# Nanobody replacements against a DUF6957 protein

The target is a DUF6957 domain-containing protein from Colwelliaceae.

Target sequence: MNTVVSEWQIVTVIDEKGQSVGDVLFCTCIIDTRNRFQPGHYICTSRITHFNTYTCLIKTVTDSVYQVLGEGKRSTIELRYFSLLRQGFSPEQINALKGLPIVTM

Starting nanobody, numbered sequentially along its chain: QVQLQESGGGLVQAGGSLRLSCAASGTDFSRDVLGWYRQAPGKERELVAGINSGGGTYYADSVKGRFTISRDNAKNTVYLQMNSLKPEDTAVYYCAVVSQKSPSSSEVKVYWGQGTQVTVSS

In silico complex, binder last:
């Protein structure tokens, strides 16, 4: 049972020390046979446990399976902004909401 | 031509309430992220609240529980309900529209209003 998604990115969540705490899938729903998501809505998944790049299937900690269509990308977000990602703000929208880019070294 | 017009600012006593409105013209922002920012004299502009097309919200820690952002897509308008106002909330408040070309696009456009003054007297 798959959710088919596009416009997708794998988002690495990093803590204040710059260490990864996990990856999630941020994407747009195309079709969800379980009717959890409406077509065109943004999805932020639970933590990715497996990504089979040959089959284009991503599995999450909740055992949900996502079929990704098209090219994806990777991005990074700080843990302090993770709640925005969960609410359906894209990484790009989150950066724009913060105003001018902040360089943290 | 995208134009954003804030209204509803003014002078209010501490503990009082104000409701800010920002009407957009020249674009339909129903799919965009809407935000309220504020800037006090000598301070950097800070994000106060944001709301996405699905109704997800963000609030700065300093305003959580006191401010509520909402949107009315039919009126192309975003609101900020500000309750329990404090003198430290004194600032010029700006609305912003964050438009993303597509859900994964790196291209993002930000449109700003001209600002409305909020002054909270002690």

All structures and outcomes here are computed predictions, and none rests on a binding measurement.

## Gly56Ile

What happens when isoleucine replaces Gly56 in the binder's CDR2? The variant is far inferior by the score to the parent sequence, the best design so far. Glycine only grazes target Gln87 and Phe89, and isoleucine yields no reliable binding arrangement. The loop may need glycine's small size or backbone freedom.

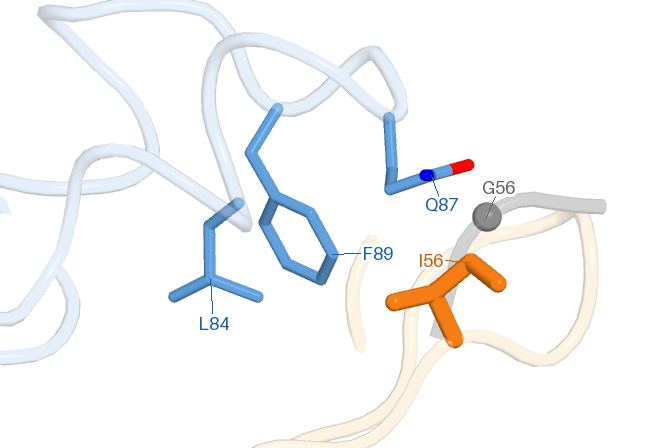
Gly56Ile beside target Leu84, Gln87 and Phe89, with the old side chain gray, the new one orange and target residues blue. Only one of the repeated predictions is pictured each time, with dashes for its possible hydrogen bonds; the text counts only contacts that most of the models share.

## Gln100Pro

How does proline fare at CDR3 position 100? It brings a large predicted loss. Gln100 hydrogen-bonds to target Ser90 and Glu92, whereas the variant cannot be placed on the target with confidence. Proline's side chain offers no hydrogen bonds, which probably contributes.

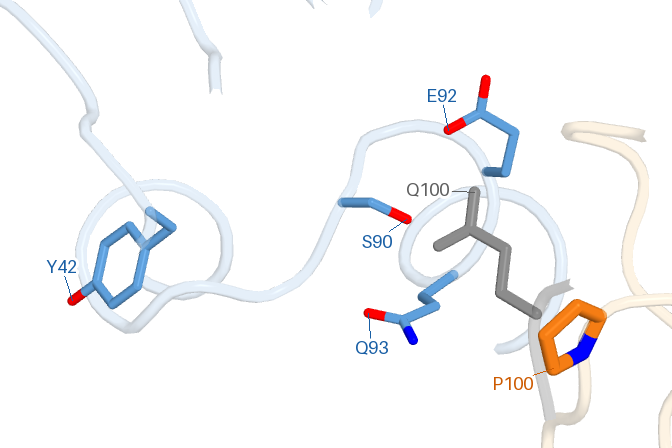
Gln100Pro with target Ser90, Glu92 and Gln93.

## Tyr58His

Does a smaller ring at CDR2 position 58 matter? The score is essentially unchanged, and the parent sequence stays. Histidine rests against target Leu84 as tyrosine does. Elsewhere, binder Ser102 gains a hydrogen bond to target Glu7, while binder Tyr37 stops packing against target Leu97.

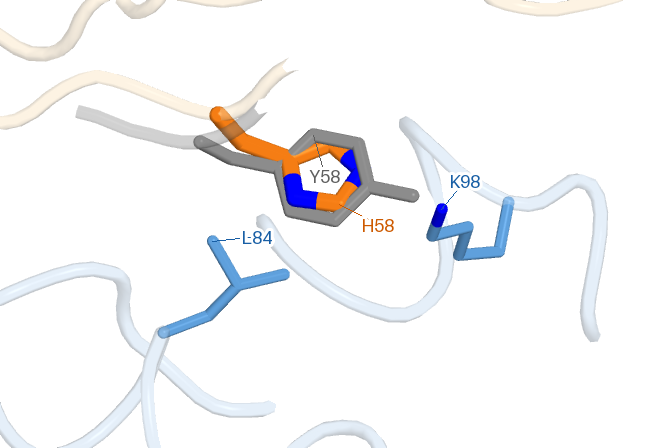
Tyr58His with target Leu84 and Lys98.

## Asn52Phe

What does phenylalanine do in place of CDR2's Asn52? The predicted loss is large. Asparagine hydrogen-bonds to the target backbone at Gln87 and Gly88 and lies against Phe89. Phenylalanine's bulky ring cannot supply those bonds, and no dependable pose emerges.

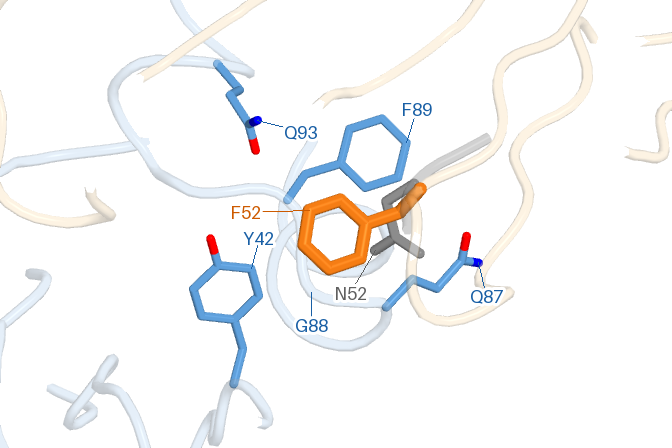
Asn52Phe with target Gln87, Gly88 and Phe89.

## Asn52Thr

And what of threonine, small and polar, at the same position? This variant is inferior by the score. It sits against target Gly88 and Phe89 but lacks asparagine's bonds to the backbone. Polarity alone seems insufficient without the amide's reach and geometry.

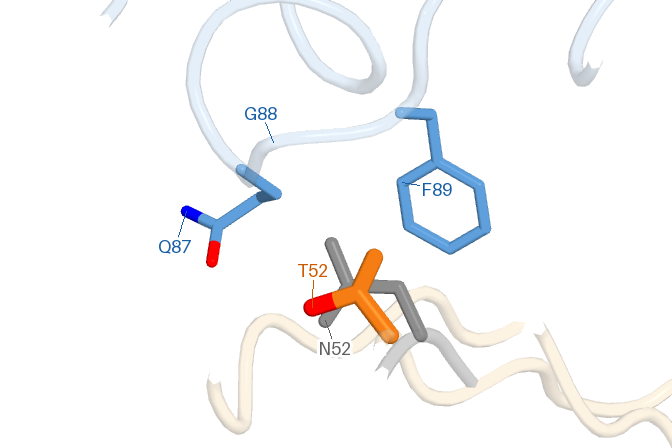
Asn52Thr with target Gln87, Gly88 and Phe89.

## Gly56Trp

How does tryptophan compare with glycine at position 56? It is far inferior by the score. Glycine's faint contact with target Gln87 and Phe89 gives way to an uncertain pose, as with isoleucine, again suggesting little tolerance for bulk.

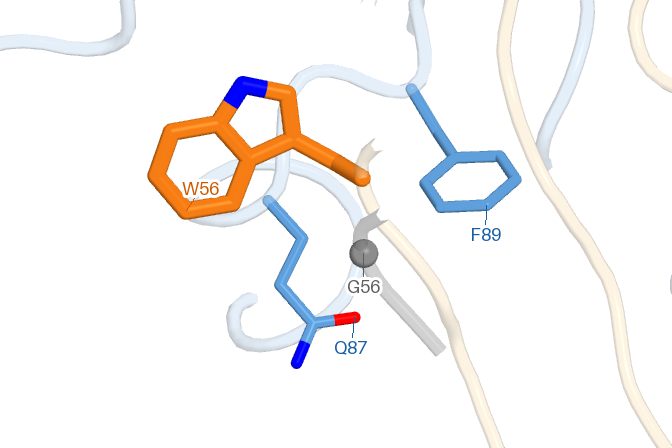
Gly56Trp with target Gln87 and Phe89.

## Thr57Val

What follows from exchanging a hydroxyl for a methyl at CDR2 position 57? The result is a predicted gain, and Val57 joins the parent sequence. Threonine only brushes target Gln87 and Phe89, whereas valine's backbone hydrogen-bonds to Gln87. Since the bond comes from the main chain, valine may help by positioning the loop. Binder Tyr37 loses its packing against target Leu97.

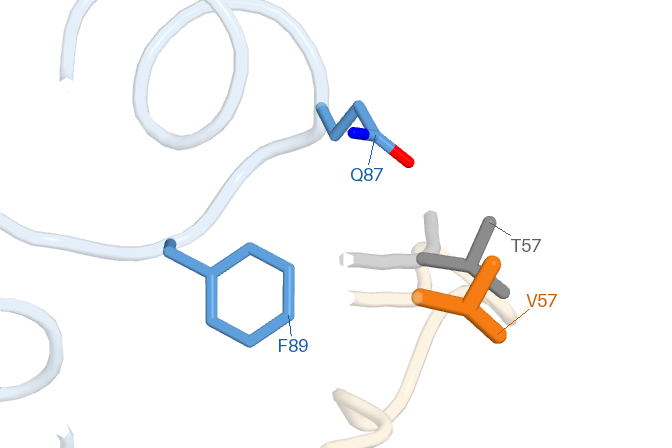
Thr57Val with target Gln87 and Phe89.

## Ser106Glu

How does glutamate perform at CDR3 position 106? It gives a predicted loss. Serine hydrogen-bonds to target Lys73, while glutamate makes only glancing contact with Lys73 and Glu92. No salt bridge forms, and Glu92 may repel the new charge. Binder Val57 and Ser104 also lose backbone bonds to target Gln87 and Glu7, respectively.

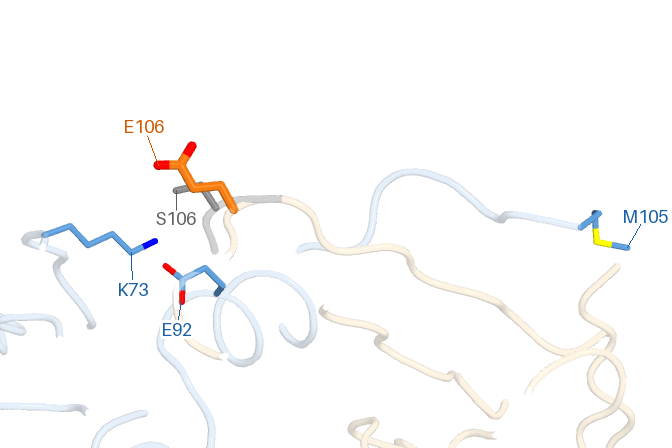
Ser106Glu with target Lys73, Glu92 and Met105.

## Ser104Asp

What is the effect of aspartate at CDR3 position 104? The variant is far inferior by the score. Ser104 nestles against target Glu7, bonding to it through side chain and backbone, and its backbone also bonds to target Lys73. Aspartate merely skims Lys73, and binder Ser106 loses its bond to that lysine. Repulsion from Glu7 is a plausible cause.

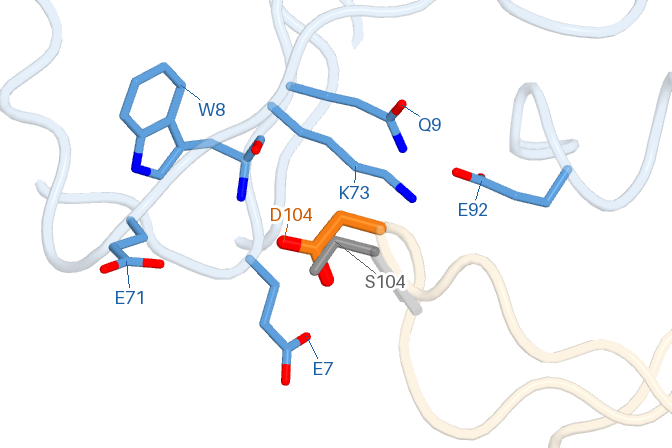
Ser104Asp with target Glu7, Trp8, Lys73 and Glu92.

## Pro103Gly

What happens when CDR3's Pro103 becomes glycine? A large predicted loss follows. Proline's packing against target Glu7 is traded for a backbone hydrogen bond, but binder Ser104 loses its bonds to Glu7, and binder Val57 its bond to target Gln87. Without a side chain here, the loop may be too loosely anchored.

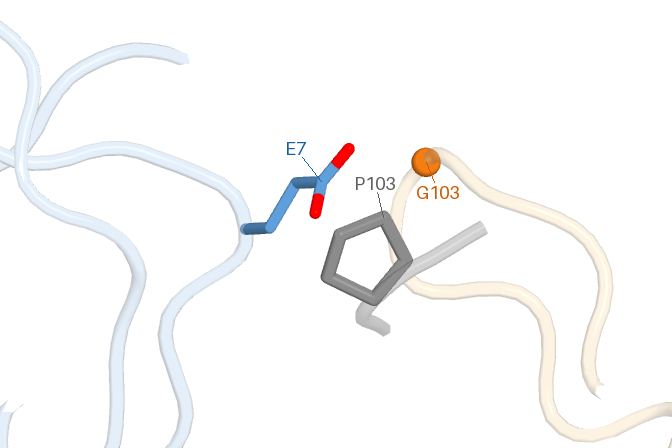
Pro103Gly with target Glu7, the old binder laid onto the new pose.

## Ser102His

How does histidine fare at CDR3 position 102? By the score, it is inferior. In this parent sequence, serine hydrogen-bonds to target Glu7, while histidine finds no lasting partner. New contacts from binder framework Arg45 to target Leu100 and Pro101 apparently do not compensate.

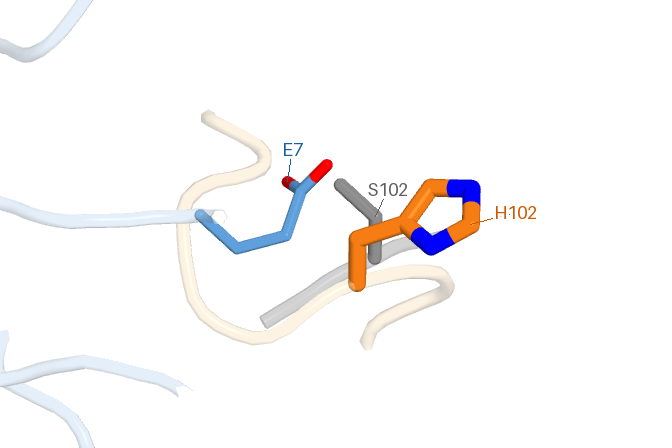
Ser102His with target Glu7.

## Ser104His

What does histidine do at position 104? It produces a predicted loss. It still packs against and hydrogen-bonds to target Glu7, but serine's backbone bonds to Glu7 and Lys73 disappear. So do binder Gln100's bonds to target Ser90 and Glu92, and binder Val57's to target Gln87. The larger side chain may displace the loop.

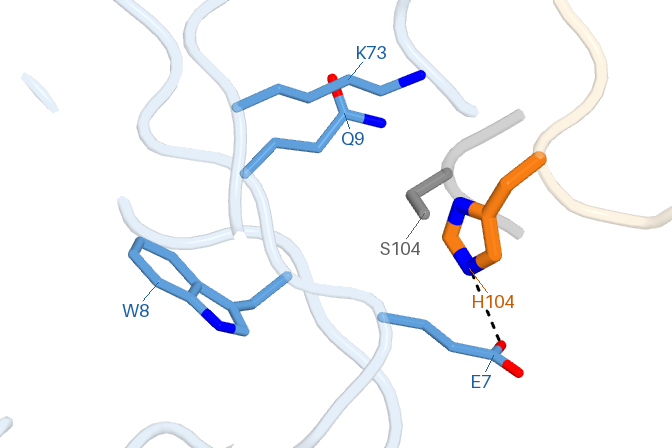
Ser104His with target Glu7, Trp8, Gln9 and Lys73.

## Pro103Arg

How does arginine compare with proline at position 103? It is superior by the score and is carried forward alongside Val57. Where proline leans on target Glu7, arginine reaches the target's strands, packing against Phe26 and Tyr42 and hydrogen-bonding to Thr28 and the backbone of Gly40. Its own backbone bonds to target Gln9.

A long side chain with a hydrogen-donating tip seems well matched to this aromatic and polar patch. Binder Ser104 gives up its bonds to target Glu7 but gains packing against Trp8, and binder Ser102 now packs against Glu7.

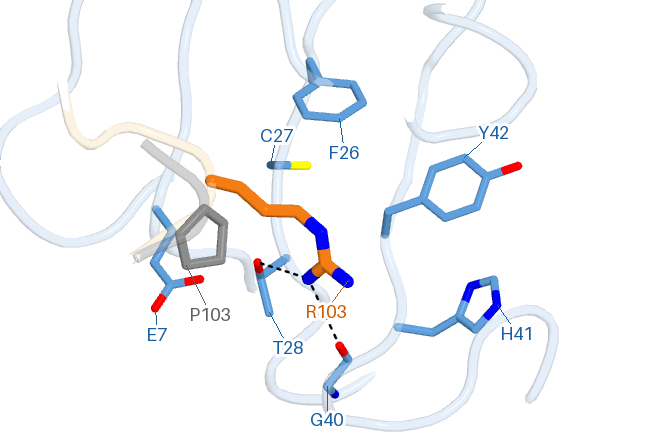
Pro103Arg with target Phe26, Thr28, Gly40 and Tyr42.

## Ser99Arg

What comes of arginine at CDR3 position 99? It yields a predicted gain, so Arg99 enters the parent sequence. Neither serine nor arginine touches the target consistently, and binder Val98 loses its packing against target Ala96. The contacts do not explain this result.

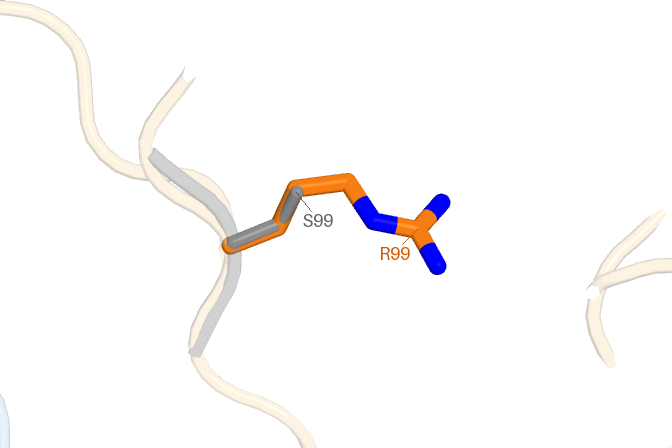
Ser99Arg, with no target residue close enough to be drawn.

## Gln100His

What happens with histidine in place of Gln100? The predicted loss is large. Histidine lies against target Glu92 without glutamine's bonds to Ser90 and Glu92. Binder Arg103 also loses its contacts with target Gln9 and Phe26, and binder Ser102 its packing against target Glu7, suggesting that Gln100 steadies the rest of CDR3.

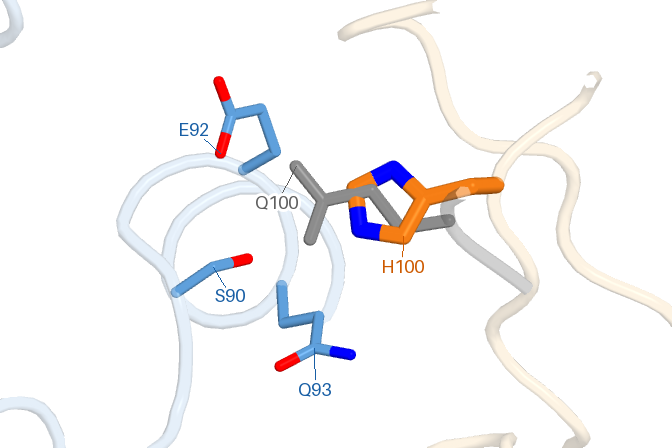
Gln100His with target Ser90, Glu92 and Gln93.

## Tyr58Ser

What if position 58 has no ring at all? The variant is about level by the score and is not kept. Serine retains tyrosine's contact with target Leu84 and adds a hydrogen bond to target Lys98. Together with the histidine result, this suggests a tolerant position.

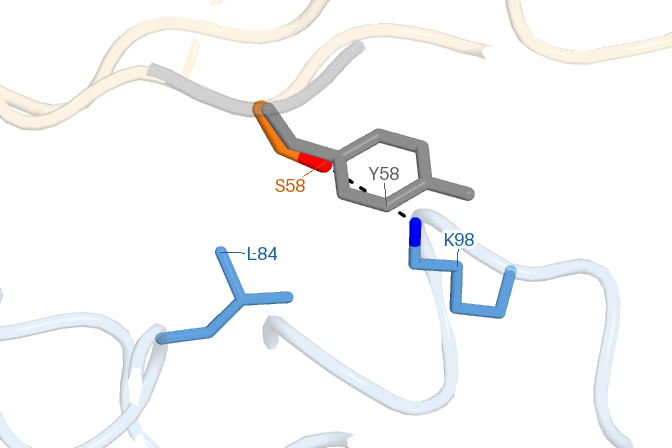
Tyr58Ser with target Leu84 and Lys98.

## Gln100Leu

How does leucine, close to glutamine in size, perform at position 100? It is far inferior by the score. Packing against target Glu92 and Gln93 replaces the hydrogen bonds, and binder Ser102 and Arg103 lose the same contacts as with histidine. All the replacements here point to a need for glutamine's amide.

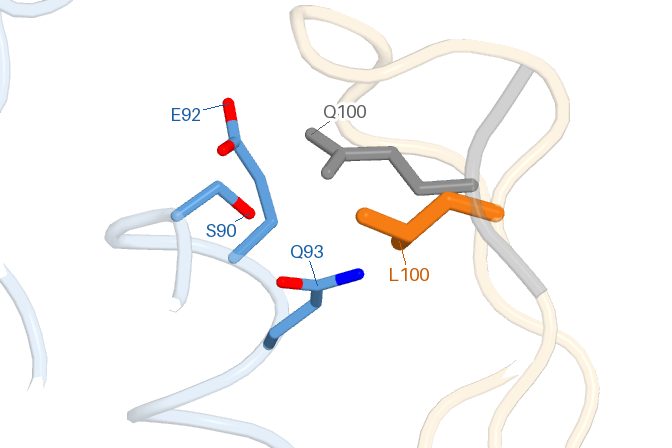
Gln100Leu with target Ser90, Glu92 and Gln93.

## Asn52Leu

What does leucine, shaped much like asparagine, do at position 52? The outcome is a predicted loss. Leucine packs against target Gly88 and Phe89 but forfeits asparagine's bond to the Gln87 backbone. Binder Arg31 gains a salt bridge with target Glu7 and a backbone bond to Gln93, apparently too little to make up for it.

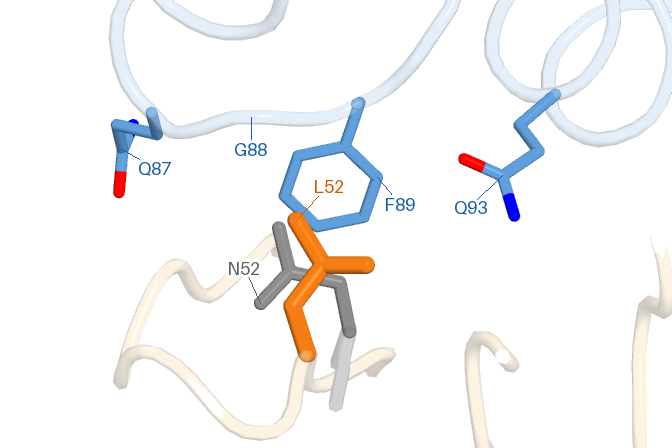
Asn52Leu with target Gln87, Gly88 and Phe89.

## Gly56Leu

How does leucine fare at position 56? It brings a large predicted loss. Leucine packs against target Tyr42 and Gln87, making more contact than glycine does, but binder Val57 loses its backbone bond to Gln87. As with isoleucine and tryptophan, added bulk probably disturbs how CDR2 sits.

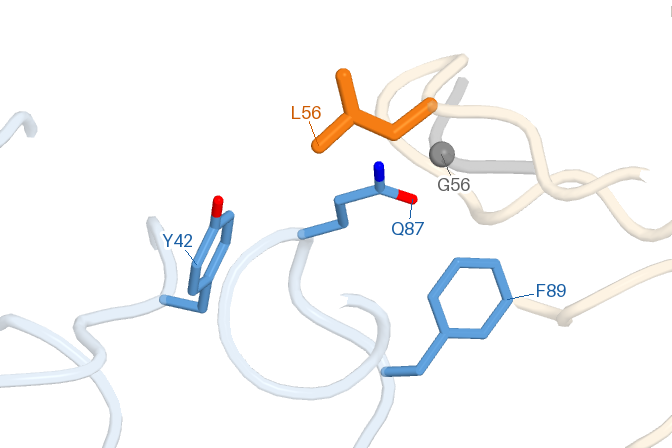
Gly56Leu with target Tyr42, Gln87 and Phe89.

## The resulting design and the target's preferences

The best design combines Thr57Val, Pro103Arg and Ser99Arg. It is far superior to the starting nanobody by the score, and its interface is predicted with confidence.

Final sequence: QVQLQESGGGLVQAGGSLRLSCAASGTDFSRDVLGWYRQAPGKERELVAGINSGGGVYYADSVKGRFTISRDNAKNTVYLQMNSLKPEDTAVYYCAVVRQKSRSSSEVKVYWGQGTQVTVSS

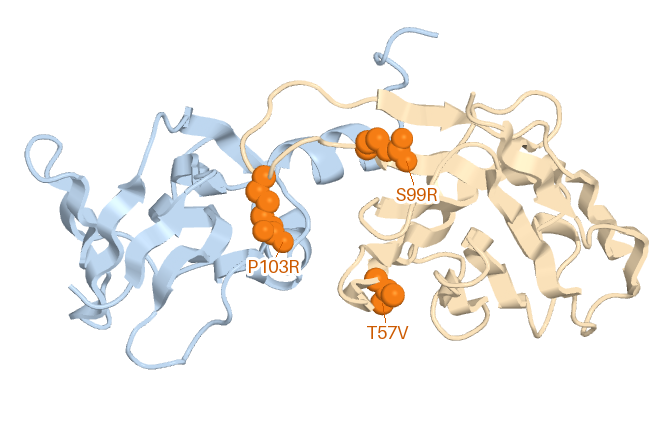
The whole final complex, with the target pale blue, the binder pale orange and side chains that differ from the start as orange spheres.

In CDR3, the predictions favor glutamine at 100 to bond with target Ser90 and Glu92, and arginine at 103 to span target Phe26, Thr28, Gly40 and Tyr42. Small serines at 102, 104 and 106 suit the surface around target Glu7, Trp8 and Lys73. Arginine is also favored at 99, for reasons the contacts leave open.

In CDR2, they favor asparagine at 52 and valine at 57, both bonding to target Gln87, with glycine at 56. Position 58, against target Leu84, accepts tyrosine, histidine or serine. Binder Val33, Tyr37 and Leu47 meet target Leu97, and binder Val108 meets target Glu92, though these positions are untested.

The predictions argue against bulk at 56, glycine at 103, histidine at 102 or 104, acids at 104 or 106, and trading the hydrogen-bonding amides at 52 and 100 for packing alone.